Redesigning a minibinder against an ANTAR domain-containing protein

The target is an ANTAR domain-containing protein from unclassified Streptomyces, possibly one domain of it.

Target sequence: MKDRVAERVRDAAPEGAGARVEMLQGENAQLQHAVRSHAVVDQAIGVLLAVGRLTPDEGWNVLREVSQRKNIKLHHLAELIIGWARTRSLCDEVRSELDRQLALHGRPLDTDA

Starting binder, 82 residues: SSDEERREVEEEIAFYQETFREVLKIVKDPEGARIALAFHRDRFRQLLAEYPGNPEVSRLIRRAMVAMVRSYRRRIAELAAQ

The predicted pose of the binder on its target:
């Protein structure tokens, strides 16, 4: 037997006005977090595309590889790259790995033409 | 609530607008700018698809997308004239 959350996503509150408001606020907070996480990563990818002339898939791969190799959470790395676009400053360790990944992926004619 | 949803989308749009403004400053050639424009436009389309039943929010997202496209097209023209 499925619970009511799966059947009624927008109105999962079973009891009283107070319980319904609290449940809707919780669901809204989860949606907000997901949107903001995607927006930050999307913006970092946009910076990489503009700088490196990458395809969107290559921009995503660069971001993911730097995150994995430097053991930096993806969201935090995205914030660093956005900050780099604003300030032109990025620590040497992250910048060196970013440059390596851009060189590996910044050849769209050679990789998937 | 509907009002909270609107405010959250407005904050997201403002954050995105601030970021792409900085990207426009660092882009060095029209091809890089065209690639970034296509990417950001596609992301606004995806965001728009998340609110199909909310015309007020959809209008805010479309207005932001139009403003962004104008900014990128203007920058592309500036770079191409160099």
């Amino acid at each position: 037997m499925k619970d009511r959350v799966a059947e009624r996503v927008r109105d999962a509150a079973p009891e009283g006005a107070g319980a319904r408001v609290e449940m809707l606020q919780g669901e809204n907070a989860q949606l907000q977090h997901a949107v903001r996480s995607h927006a930050v990563v999307d913006q970092a990818i946009g910076v990489l595309l503009a700088v490196g002339r990458l395809t969107p898939d290559e921009g995503w791969n660069v971001l993911r590889e730097v995150s994995q190799r430097k053991n930096i959470k993806l969201h935090h790395l995205a914030e660093l790259i956005i900050g780099w676009a604003r300030t032109r400053s990025l620590c040497d360790e992250v910048r060196s790995e970013l440059d390596r990944q851009l060189a590996l992926h910044g050849r769209p004619l050679d990789t998937d033409a | 609530s509907s009002d909270e949803e609107r405010r959250e989308v407005e904050e997201e749009i403002a954050f995105y607008q601030e970021t792409f403004r900085e990207v426009l400053k660092i882009v060095k050639d029209p091809e890089g700018a065209r690639i970034a424009l296509a990417f950001h436009r596609d992301r606004f389309r995806q965001l728009l698809a998340e609110y199909p039943g909310n015309p007020e929010v959809s209008r805010l997202i479309r207005r932001a997308m139009v403003a962004m496209v104008r900014s990128y097209r203007r920058r592309i023209a500036e770079l191409a004239a160099q």

No binding measurement stands behind what follows; the structures and the rankings alike are computed predictions.

The first round tested D29T, a single replacement in the loop between the binder's first two helices. It came out behind in the prediction, and the baseline stayed as it was. The replacement swaps a negatively charged side chain for a small, neutral, polar one. Neither version of the binder could be placed reliably on the target, so there were no contacts with which to explain the result.

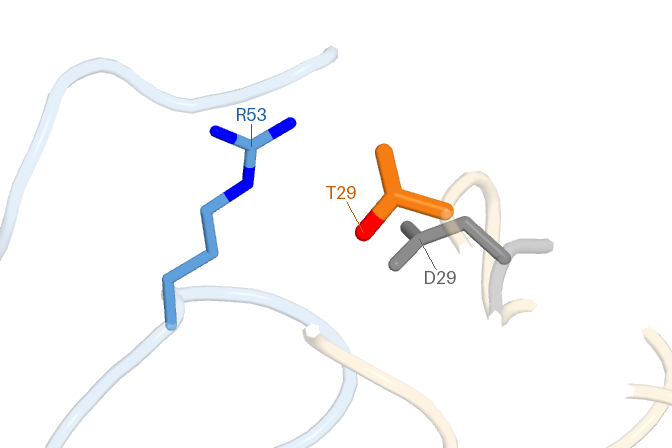
The binder's D29T replacement near the target's R53, with the old side chain in gray, the new one in orange and the target in blue. Here and below, any dashes link polar atoms that lie close in one sampled model; the description keeps to bonds found in a majority of the models.

Round two combined V23T + F39Y + R43L, the first in helix 1 and the other two in helix 2. In the prediction this trio came out far ahead, and all three replacements were carried into the new baseline. The binder now had a modelled position on the target. Y39 lay against the target's D42, I45, G46, L49 and P56, and its side chain hydrogen-bonded to the backbone of D42. L43 rested on D42, while T23 only grazed G46, V47 and A50. Tyrosine may suit its site because it offers both an aromatic ring and a polar hydroxyl, but the three changes came together and none can be credited alone.

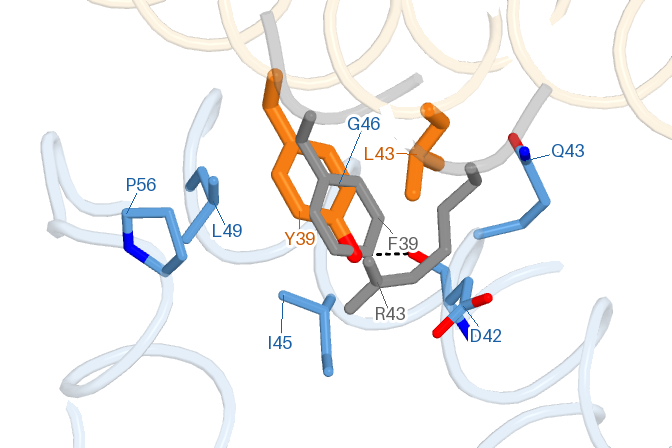
F39Y and R43L in the binder's helix 2, with the target's D42, Q43, I45, G46, L49 and P56.

Round three brought T19V + E22D, both in helix 1. The pair came out far ahead in the prediction and joined the baseline. At position 19, valine touched the same target residues as threonine had, Q43 and I82. At position 22, glutamate had lain against the target's R86; the shorter aspartate touched A85 as well and formed a salt bridge with R86. Two contacts disappeared elsewhere: the binder's I26 with W84, and its H40 hydrogen bond to Q43. The new pairing of opposite charges is a plausible reason for the gain, though this round cannot separate it from the effect of valine.

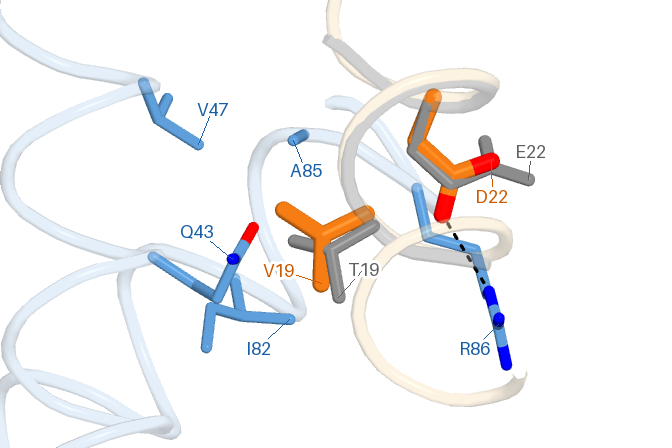
T19V and E22D in the binder's helix 1, with the target's Q43, V47, I82, A85 and R86.

The next round tried I26M, near the end of helix 1. It came out level with the baseline in the prediction, so isoleucine stayed. Isoleucine touched the target's V51, A85 and R88; methionine kept all three and added W84. Both side chains are nonpolar and of similar bulk, which may be why the exchange cost nothing, but the extra contact brought no visible benefit.

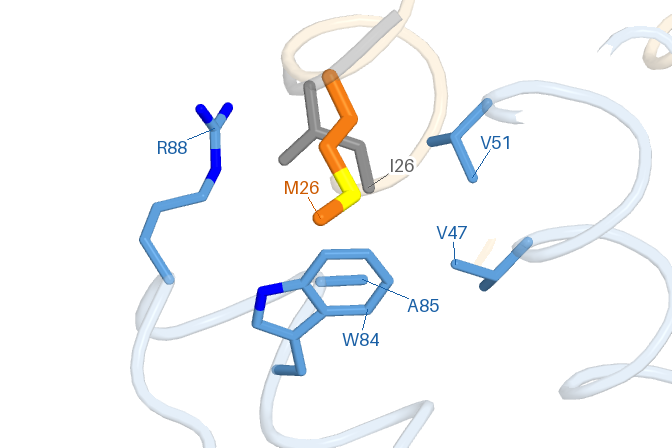
I26M in the binder's helix 1, with the target's V47, V51, W84, A85 and R88.

Round five paired Y16M in helix 1 with A36V in helix 2. Together they finished about level in the prediction, and the baseline was kept. M16 still lay against the target's Q43, as Y16 had, and V36 still lay against A50, as A36 had. The binder settled in a shifted position, however, losing F15's contact with A39, D22's salt bridge with R86 and a hydrogen bond from K25's backbone to R88. Why those losses left the ranking unchanged is not clear from the contacts.

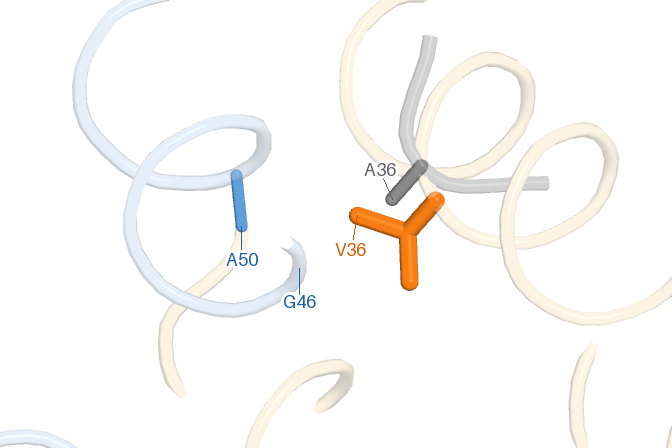
A36V in the binder's helix 2, with the target's G46 and A50.

Round six took Y16M by itself. Again there was no real difference from the baseline in the prediction, and tyrosine remained. The pose shifted, and the contact with the target's Q43 thinned to a light touch. That suggests the contact made by Y16 carried little weight in this comparison.

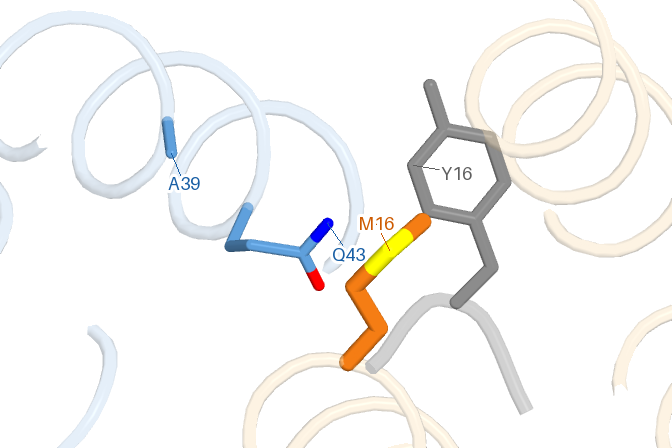
Y16M in the binder's helix 1, with the target's A39 and Q43.

Round seven made three replacements, E12V + F15L in helix 1 and Y39A in helix 2. The combination came out far behind in the prediction and was dropped. In the baseline, F15 lay against the target's A39, V40, Q43 and I82, Y39 held its broad patch around D42 and its hydrogen bond, and E12 just reached A39. With the changes, the binder no longer had a reliable position. A likely contributor is the loss of two aromatic side chains at once, since alanine in particular leaves little to fill the site at 39, but the round does not say which replacement mattered most.

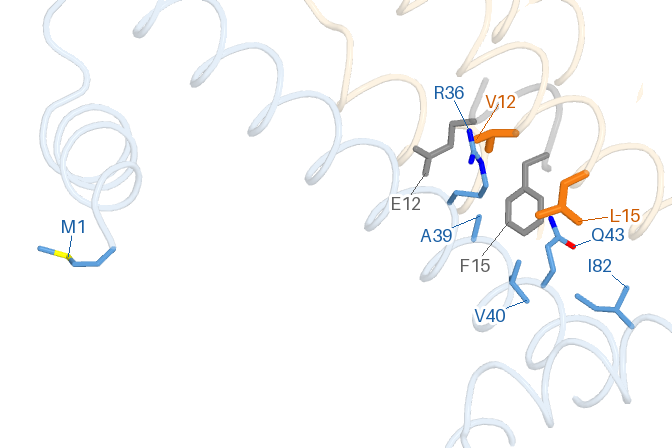
E12V and F15L in the binder's helix 1, with the target's M1, R36, A39, V40, Q43 and I82.

In round eight the replacements were E18K + K25H + I26A, all in helix 1. This set came out behind in the prediction, so the baseline stood. E18 had formed a salt bridge with the target's R86; K18 instead placed a positive charge near that arginine. K25 lost its backbone hydrogen bond to R88, and A26 only brushed A85 and R88, no longer reaching V51. The pose moved, and E50 gained a salt bridge with the target's R36. Like charges repel, which probably hurt, though the smaller side chain at 26 may have contributed too.

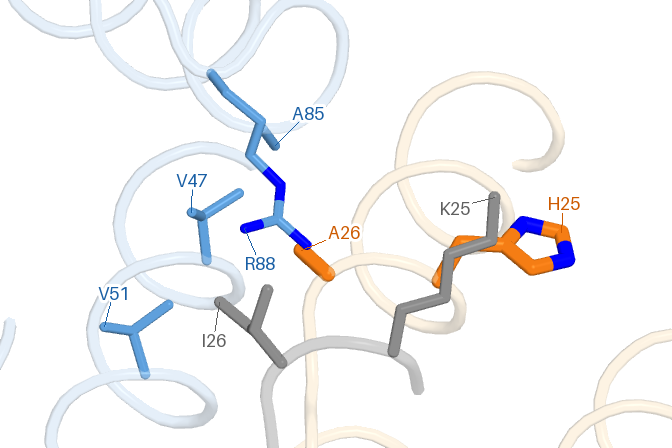
K25H and I26A in the binder's helix 1, with the target's V47, V51, A85 and R88.

Round nine tested E50F, in helix 2. It came out about even with the baseline in the prediction, and glutamate was retained. E50 had made no steady contact with the target, whereas F50 lay against Q32 and V35. The added nonpolar surface found neighbors without earning a better ranking, and the contacts do not show why.

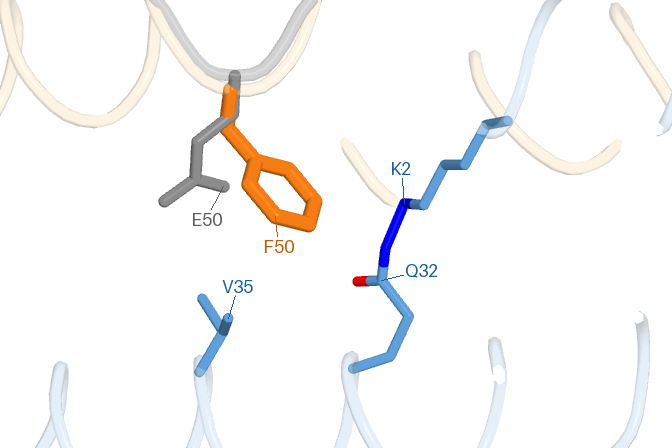
E50F in the binder's helix 2, with the target's K2, Q32 and V35 and the old binder laid onto the new pose.

Round ten joined I26Y in helix 1 to A36F + Y39L in helix 2. The trio came out far behind in the prediction and went no further. The binder lost its reliable position, and with it the contacts of I26 with V51, A85 and R88, of A36 with A50, and of Y39 around D42. Two side chains became much bulkier, while leucine at 39 could not supply tyrosine's hydrogen bond. Either could have done the damage.

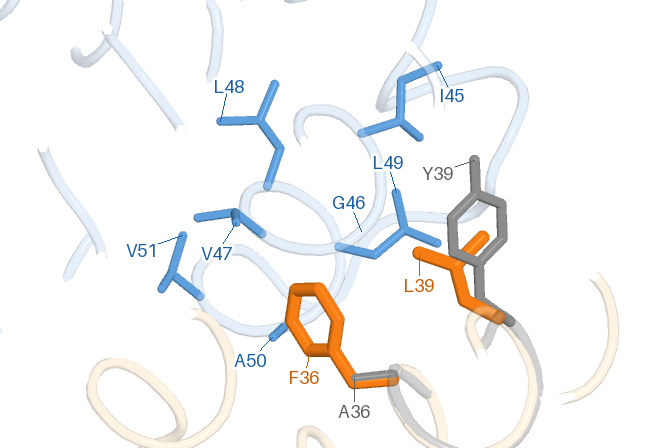
A36F and Y39L in the binder's helix 2, with the target's I45, G46, V47, L48, L49, A50 and V51 and the variant laid onto the earlier pose.

Round eleven combined D22N in helix 1 with A36R in helix 2. It, too, came out far behind in the prediction, leaving the baseline in place. No dependable pose remained. Asparagine is close to aspartate in size but has no charge, so it cannot form the salt bridge with the target's R86. Arginine, meanwhile, put a long, charged side chain where a small alanine had met A50. The two effects cannot be told apart here.

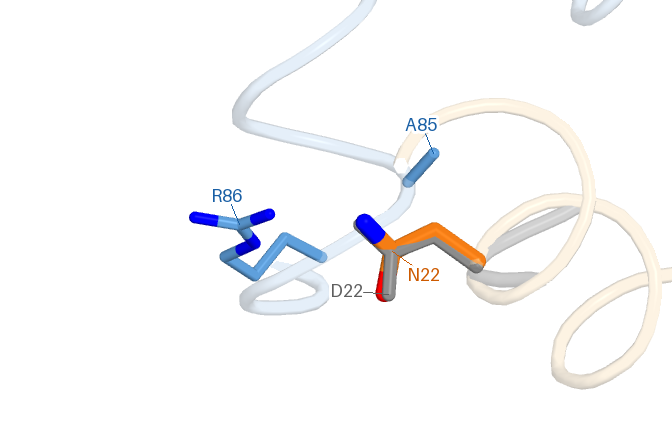
D22N in the binder's helix 1, with the target's A85 and R86 and the variant laid onto the earlier pose.

Round twelve made two conservative replacements in helix 1, V19I + I26L. The pair came out far behind in the prediction and was not adopted. Yet I19 still met the target's Q43 and I82, and L26 still met V51, A85 and R88. H40 even regained a hydrogen bond to Q43, while F15 lost I82 and Y16 lost Q43. Those modest changes do not account for so large a drop.

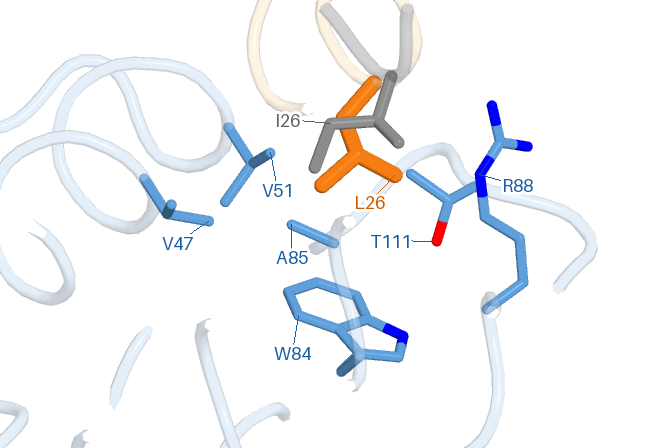
I26L in the binder's helix 1, with the target's V47, V51, W84, A85, R88 and T111.

Round thirteen returned to position 16 with Y16L. This single replacement came out far behind in the prediction, and tyrosine stayed. Leucine still touched the target's Q43, I26 picked up W84, and H40 gained a hydrogen bond to Q43; only F15's contact with I82 was lost. Since methionine had come out level at the same position, the loss of the aromatic ring cannot be the whole reason, and the contacts offer no better one.

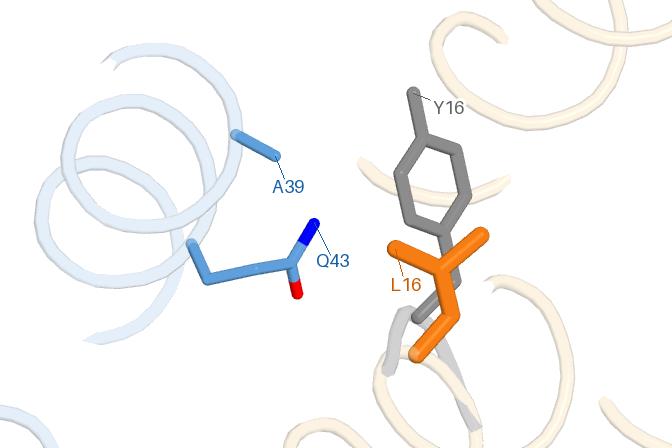
Y16L in the binder's helix 1, with the target's A39 and Q43.

Round fourteen tried H40F, in helix 2. It came out ahead in the prediction, and F40 entered the baseline. Histidine had only skimmed the target's Q43 and G46; phenylalanine lay firmly against both, in a somewhat shifted pose. The larger, nonpolar ring probably covers this surface better.

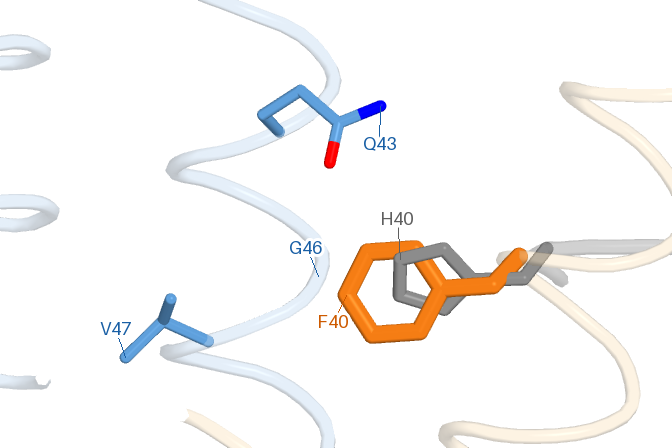
H40F in the binder's helix 2, with the target's Q43, G46 and V47.

Round fifteen put Y16V + D22L into helix 1. The prediction placed the pair far behind, and both were set aside. V16 kept its contact with the target's Q43, and L22 still lay against A85 and R86, but the salt bridge with R86 was gone. The pose also shifted, costing F15's contact with A39 and A36's with A50. An uncharged side chain beside an arginine is a reasonable suspect, though valine at 16 was not tested separately.

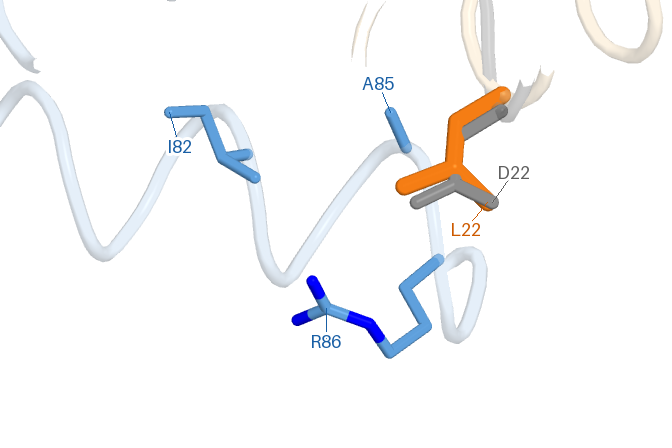
D22L in the binder's helix 1, with the target's I82, A85 and R86 and the old binder laid onto the new pose.

Round sixteen spread three replacements across the binder: V19L in helix 1, K28L in the loop and E50D in helix 2. They came out far behind in the prediction, and the baseline held. L19 kept the target's Q43 and I82, and positions 28 and 50 had no steady contact before or after. The visible change was in F15, which lost A39, V40 and I82 as the pose shifted. The bulkier leucine at 19 may have disturbed its surroundings, but that remains a guess.

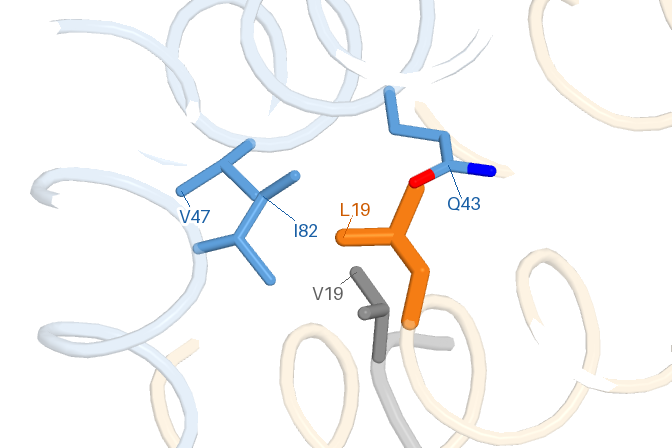
V19L in the binder's helix 1, with the target's Q43, V47 and I82.

Round seventeen combined F15Q + I26M, both in helix 1. It came out about level in the prediction, and the baseline was unchanged. Q15 kept only a faint touch on the target's Q43, having lost A39, V40 and I82, while M26 added W84 to the contacts isoleucine had made. Y39 no longer lay against D42. Methionine may have offset part of the loss at 15, but the contacts do not settle it.

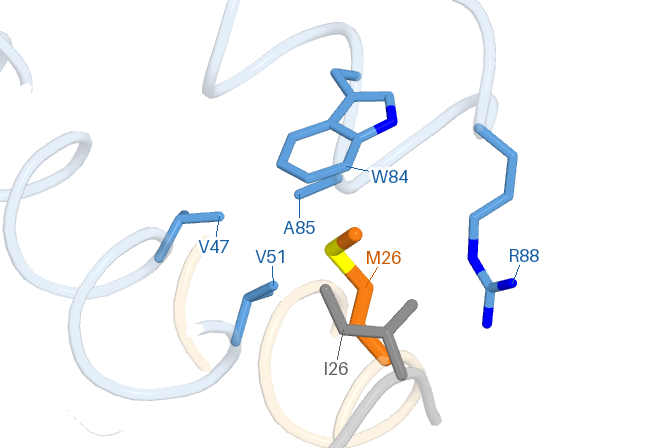
I26M in the binder's helix 1, with the target's V47, V51, W84, A85 and R88.

The overall best is therefore the design from round fourteen, which carries T19V, V23T, E22D, F39Y, H40F and R43L, and which the prediction places far ahead of the starting binder.

Final binder: SSDEERREVEEEIAFYQEVFRDTLKIVKDPEGARIALAYFRDLFRQLLAEYPGNPEVSRLIRRAMVAMVRSYRRRIAELAAQ

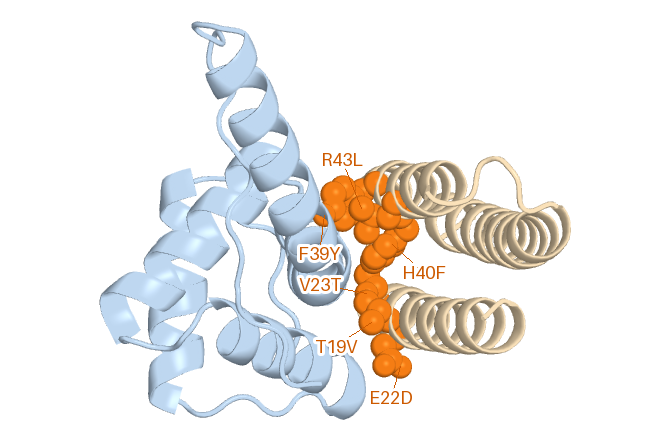
The whole final complex, with the target in pale blue, the binder in pale orange and the side chains that differ from the start as orange spheres.

What does this target want from a binder? The predictions favor two helices that set nonpolar side chains against its helices and negative charges against its arginines. On helix 1, D22 and E18 both pair with the target's R86. Every round that removed either charge fell behind, always alongside other changes, so keeping them is the cautious choice. Position 19 favors valine; isoleucine and leucine appeared only in losing combinations. Position 26 accepts isoleucine or methionine, while alanine, leucine and tyrosine there all came in sets that fell behind. Position 16 tolerated methionine but not leucine, for reasons the contacts leave open. F15 makes broad contact, yet its importance is uncertain, because glutamine there came out level in company with I26M.

On helix 2, position 39 favors tyrosine, which combines wide contact with a hydrogen bond to the backbone of D42; alanine and leucine appeared only in sets that lost the pose. Position 40 favors phenylalanine over histidine, a result seen in isolation. Position 36, against A50, seems best kept small: valine was tolerated in a pair, but phenylalanine and arginine were in sets that fell far behind. L43 lies against D42, though its own share of the gain is unknown. Near the target's R53, D29 and E31 form salt bridges in the final model; threonine at 29 came out behind, and E31 was never varied. The main things to avoid are positive charge near R86, bulk against A50, and the assumption that a similar side chain making the same contacts will be predicted to bind equally well.